Designing a nanobody against a Methylocystis RnfC barrel domain

The nanobody covers a surface made mostly of β-strands on its target, the RnfC Barrel sandwich hybrid domain-containing protein from Methylocystis. This surface offers a strand backbone open to hydrogen bonding, a small hydrophobic patch and several charged side chains. Nothing here is measured: structures and binding effects are computational predictions.

Target: MAAEQPIEVEVFYRYGHKGRDMIAIRAPSAMSGDAELIGRLLRIGDATHSVRAVARQVSGPIGKGEPLGIEIG

Starting nanobody: QVQLQESGGGLVQAGGSLRLSCTTSGFTSSTYDDSWFRQAPGEEREFVGAISTSDGSTDYADSVKGRFTISRDNAKNTFYLQMNSLKTEDTAVYYCARERQLTRFLIYEVWGQGTQVTVSS

A model of the two together, with the target as the first chain:
Amino acid sequence: MAAEQPIEVEVFYRYGHKGRDMIAIRAPSAMSGDAELIGRLLRIGDATHSVRAVARQVSGPIGKGEPLGIEIG
Amino acid sequence: QVQLQESGGGLVQAGGSLRLSCTTSGFTSSTYDDSWFRQAPGEEREFVGAISTSDGSTDYADSVKGRFTISRDNAKNTFYLQMNSLKTEDTAVYYCARERQLTRFLIYEVWGQGTQVTVSS
């Protein structure tokens, strides 16, 4: 089930609080959709984390390079 | 239909105070995490603090602890960021955000447009 290679990601910022570990990343370029990340492993530096959930902006203008929010487990 | 709108930004001298408001509309009764972020010119977005609708608990970035306070007024559908003892490094566009878990694997985030806070020395 978790035999796939971890996806290397660059974290823009972390914002986890109260039972959540959230990061904002640049969406991988080869990804066809956000749901593809669920259950995958992310490599962040020397550490590996699982993707528990994905978040995306629904509305509101944010600057360039809209980040993808990820809950890691 | 859902919207967040920040207000209360402006120019303030270092050591001063400012209160930001985030008015929410189009949401149904539900549990949310309401938060503030900021982005200085040339920098990435930085978490400032959050308040949970479920129990009112708060969390803050180390850089603002003791100086900033988040509160909520459910009757007005508004949450606030009280900023005291402001420093020039607090200069940024401040964004409010609301987050809701829709499914086990999907979180929807809603953001405001941002309000400029400028702290002069």

Numbering is sequential along each chain, without an antibody scheme. The binder's CDR3 loop pairs its backbone with target V54, R56 and V58, while its framework rests on target Y13, Y15, H17 and I62. All substitutions are in the binder. Each candidate is made from and compared with the reference, the best design so far, initially the starting nanobody.

1. Q: Could S57D with E109M cost the binder some grip? A: No, the predicted grip stays about the same, and the reference is kept. CDR2 position 57 loses only a glancing contact with target K18. In CDR3, M109 keeps the backbone pairing but loses the hydrogen bond to target Y15. Binder E99 takes over that bond, which may compensate.

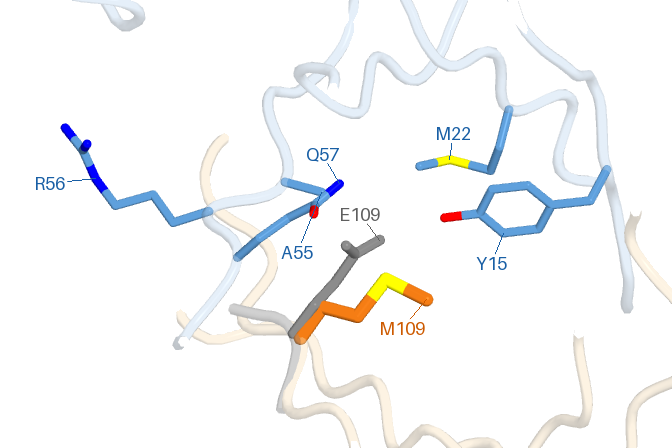
E109M near target Y15, A55 and R56, with the old side chain gray, the new one orange and target residues blue. Here and below, any dashes link polar atoms that lie close in one sampled model; some don't hold up in repeat predictions, and the text doesn't count them.

2. Q: Would ordering Q101Y with I107Q give me a better binder? A: No, a worse one is predicted. In the reference's CDR3, Q101 grazes target A53 and E71, while I107 nestles against target M22, A53 and A55. The candidate cannot be placed reliably, but polar glutamine plausibly suits that hydrophobic patch poorly.

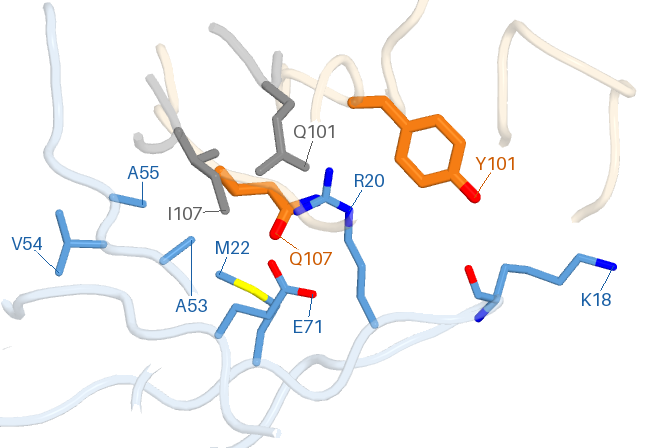
I107Q and Q101Y laid onto the reference pose, near target M22, A53 and E71.

3. Q: In which direction do Y108D and V110N push binding? A: Downward, by prediction. In CDR3, Y108 rests on target V58, and V110 brushes target V58 and S59. No dependable pose emerges; losing nonpolar cover there is a possible cause.

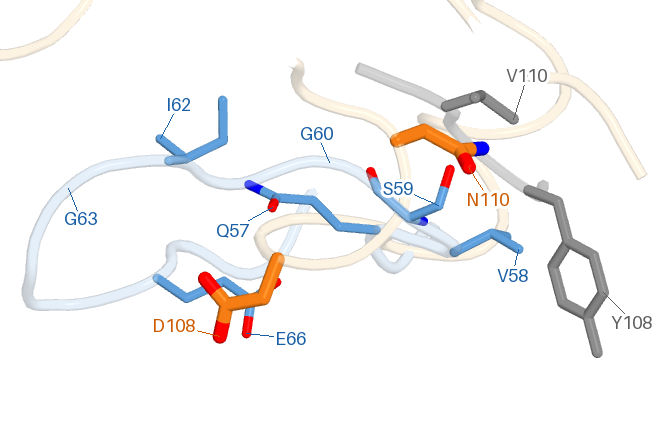
Y108D and V110N laid onto the reference pose, near target V58 and S59.

4. Q: The candidate with A50Y and F105I binds about as well as the reference. True or false? A: False; it is predicted to bind worse. CDR2's A50 touches target H17, and CDR3's F105 lies against target I38. The new contacts are uncertain: tyrosine might crowd the histidine, or isoleucine might fit poorly.

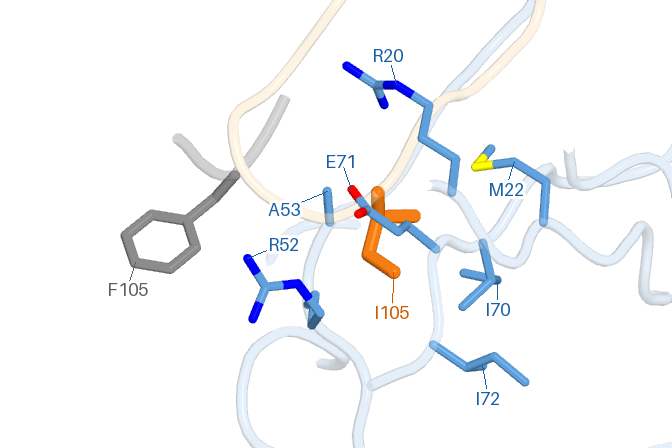
F105I laid onto the reference pose, near target R52 and A53.

5. Q: What would you expect E99I with Y108M to do to binding, if anything? A: Probably weaken it. Isoleucine cannot keep the salt bridge from CDR3's E99 to target R20, and methionine replaces the ring against target V58. Either could matter, and no reliable pose settles it.

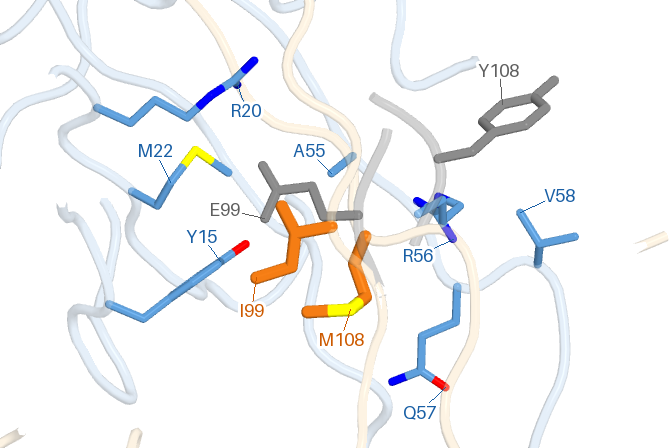
E99I and Y108M laid onto the reference pose, near target R20 and V58.

6. Q: Is Q101A with I107F worth pursuing? A: No, its computed binding is worse. Binder Q101 has little contact to lose. Phenylalanine keeps position 107 hydrophobic but may be too bulky beside target M22 and A55, though the candidate's placement is unresolved.

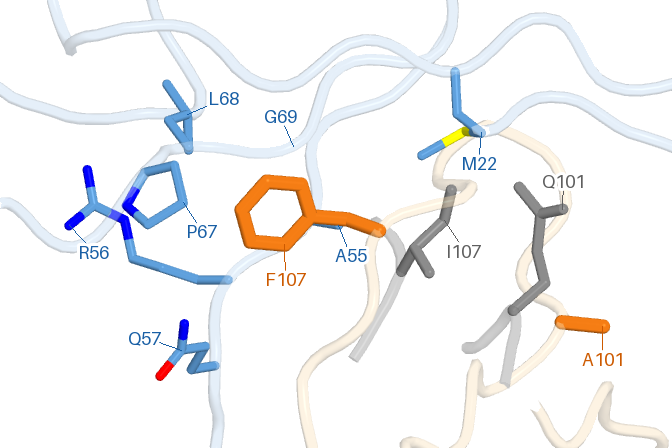
I107F and Q101A laid onto the reference pose, near target M22 and A55.

7. Q: Could E99D with F105L loosen the binder's grip? A: Yes, the predicted grip loosens. Aspartate keeps the charge but has less reach toward target R20, while leucine offers target I38 a smaller surface. Without a trustworthy pose, both explanations are tentative.

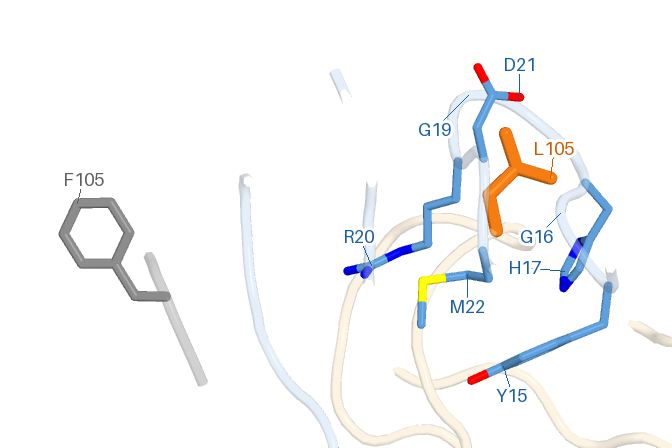
F105L laid onto the reference pose, with target Y15, R20 and M22.

8. Q: Would ordering D33E with Q101D improve on what I have? A: No, expect a worse binder. CDR1's D33 sits against target H17, and binder Q101 lies near target E71. An acid at 101 could repel that glutamate, although the new arrangement is uncertain.

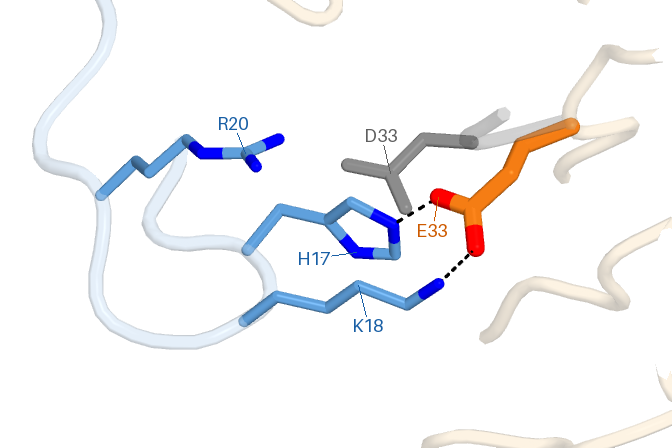
D33E near target H17, K18 and R20.

9. Q: Which way do L106P and Y108W move binding? A: Downward, as modelled. CDR3's L106 only skims target A53 and V54, but its neighbours hydrogen-bond to the target backbone. Proline could distort that stretch, and tryptophan may fit poorly against target V58. No convincing pose is found.

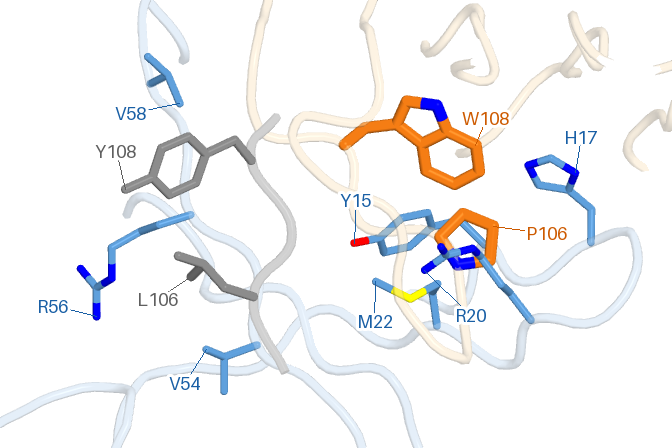
Y108W and L106P laid onto the reference pose, near target V54, R56 and V58.

10. Q: Q101R with F105K leaves binding about equal. True or false? A: False; predicted binding is far better, and this becomes the reference. Binder R101 turns a marginal contact into a salt bridge with target E71, despite the like charge of target R20 nearby. Binder K105 retains the packing on target I38 and the backbone bond to target V54.

The pose also shifts. Binder V2 gains a bond to target Q57, and binder E44 and R45 engage target R14, while contacts with target V58 and I62 are lost. The salt bridge is a plausible contributor, but neither substitution is tested alone.

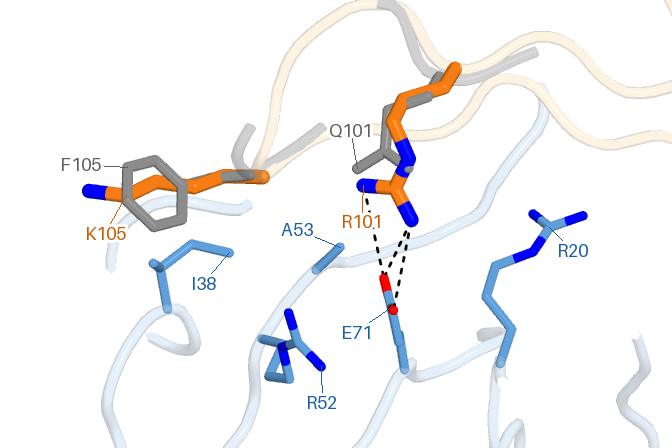
F105K and Q101R near target R20, I38 and E71.

11. Q: What should I expect from E99W with I107V? A: Probably much weaker binding. Tryptophan removes the charge that pairs with target R20, and valine offers less bulk to target M22, A53 and A55. Both losses could contribute, but the candidate has no well-defined placement.

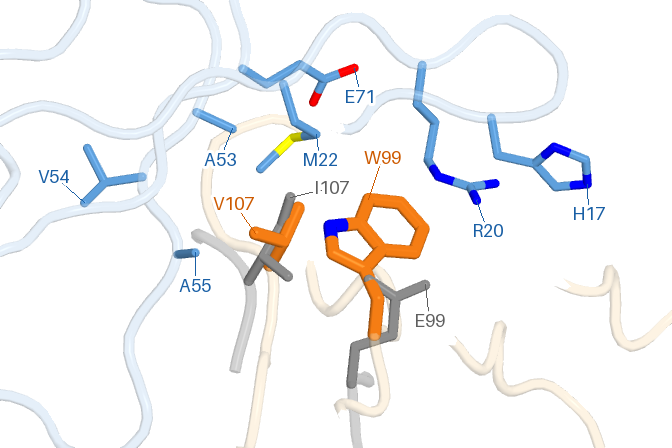
I107V and E99W near target R20, M22 and A55.

12. Q: Is K105W with E109V worth taking further? A: No, it is predicted to bind worse. Binder W105 still contacts target I38 and V54, but V109 loses the hydrogen bonds to target Y15 and Q57. The pose shifts, and binder R45 loses its bond to target Y13. These losses may outweigh a new salt bridge between binder D33 and target R20.

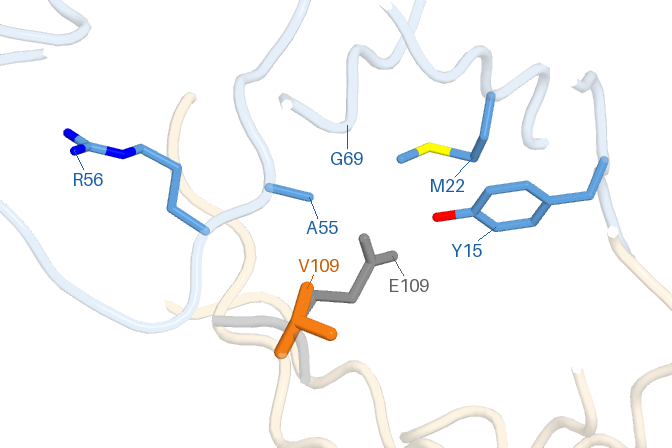
E109V near target Y15, A55 and R56.

13. Q: Could R101Y with Y108M cost some grip? A: Yes, the modelled grip loosens. Binder Y101 hydrogen-bonds to target E71 in place of the salt bridge, and position 108 moves from target Q57 to V58. The shifted framework also gives up contacts with target R14. This suggests, without isolating it, that positive charge helps at 101.

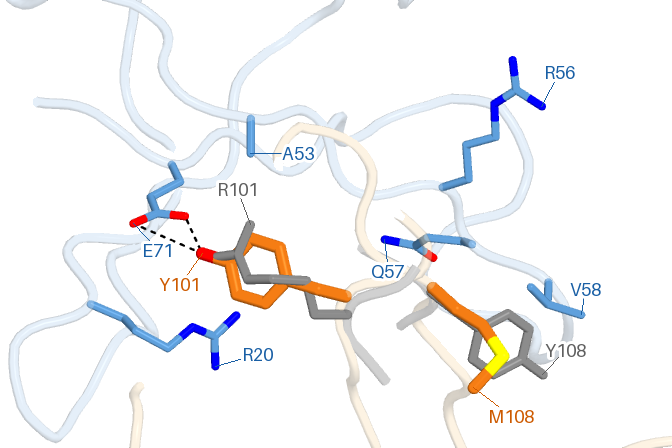
R101Y and Y108M near target Q57, V58 and E71.

14. Q: Would ordering L106Y with Y108D get me a better binder? A: No, a far worse one by prediction. Binder L106 rests on target D34, whereas Y106 makes only faint contacts. Position 108 again trades target Q57 for V58, and framework contacts with target Q57 and R14 disappear. The original pair may help hold the reference pose.

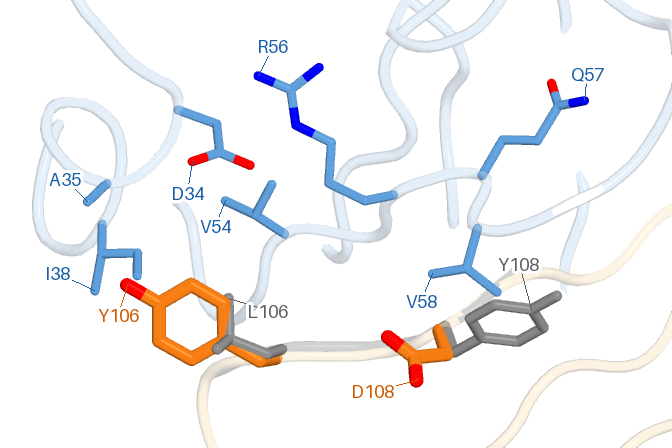
L106Y and Y108D near target D34, Q57 and V58.

15. Q: In which direction do D33E and K105Y push binding? A: Upward, by prediction, making this the reference. Binder D33 has no stable contact in the outgoing reference, while the longer E33 hydrogen-bonds to target H17 and forms a salt bridge with target K18. Binder Y105 preserves the contacts with target I38 and V54. Glutamate's reach may explain the gain, though tyrosine could contribute. D33E also appears in the lower-ranked candidate 8, so its context seems to matter.

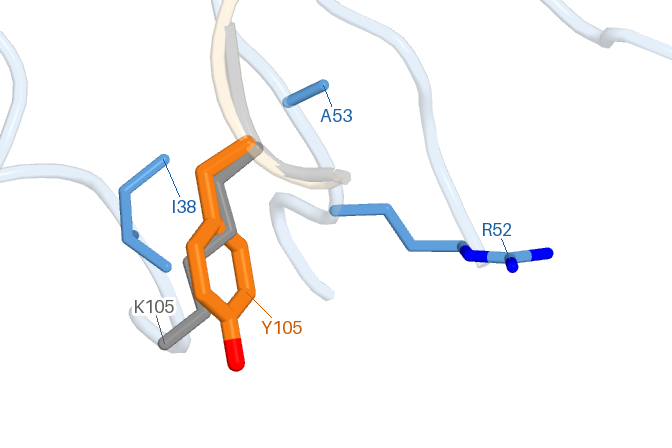
K105Y near target I38, R52 and A53.

16. Q: The candidate with T53V and I107D binds about as well as the reference. True or false? A: False; its computed binding is far worse. CDR2's T53 makes no lasting target contact, so suspicion falls on placing a charge against target M22, A53 and A55. There is no reliable pose to confirm this.

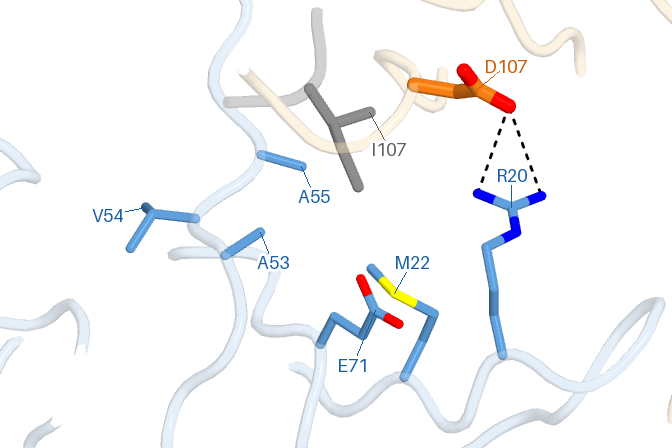
I107D near target M22, A53 and A55.

17. Q: What would you expect I107A with E109N to do to binding? A: Probably weaken it greatly. Alanine would leave much of the hydrophobic patch uncovered, and the shorter asparagine may miss target Y15. The candidate's own contacts remain undetermined.

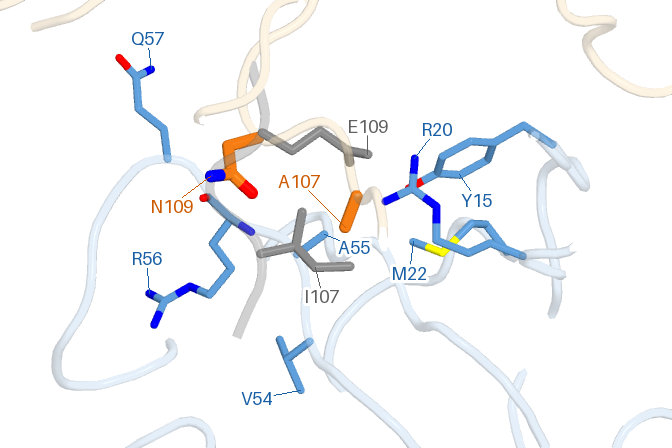
I107A and E109N laid onto the reference pose, near target Y15, M22 and A55.

The best design overall is candidate 15. It carries D33E, Q101R and F105Y relative to the start and is predicted to bind far better, with a confidently modelled interface.

Final nanobody: QVQLQESGGGLVQAGGSLRLSCTTSGFTSSTYEDSWFRQAPGEEREFVGAISTSDGSTDYADSVKGRFTISRDNAKNTFYLQMNSLKTEDTAVYYCARERRLTRYLIYEVWGQGTQVTVSS

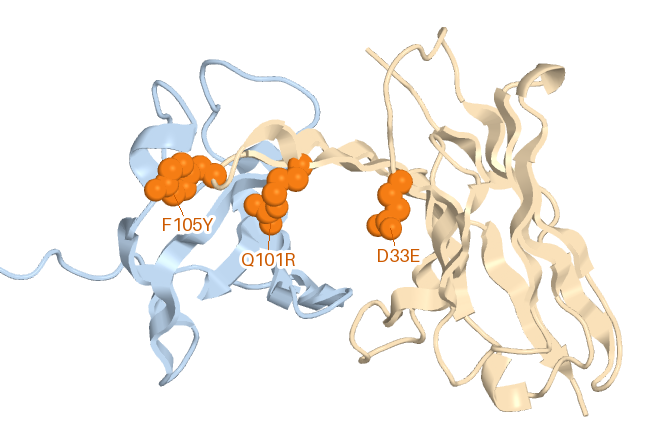
The final complex, with the target pale blue, the binder pale orange and side chains that differ from the start as orange spheres.

The predictions favor a CDR3 whose backbone pairs with target V54, R56 and Q57, with isoleucine at 107 covering target M22, A53 and A55. Around it they favor long, complementary side chains: E33 for target H17 and K18, E99 for target R20, R101 for target E71, and E109 for target Y15, although methionine at 109 is tolerated in the starting design.

Binder position 105 can be lysine or tyrosine, both of which lie against target I38. Binder L106 and Y108 suit target D34 and Q57, respectively. Framework residues F37, E44, R45, F47 and W111 complete the interface along target Y13 to H17.

Because substitutions come in pairs, the cautions are inferences. The predictions favor avoiding polar, smaller or bulkier residues at 107, replacements for E99 or Y108, an acid facing target E71, and proline within the paired strand.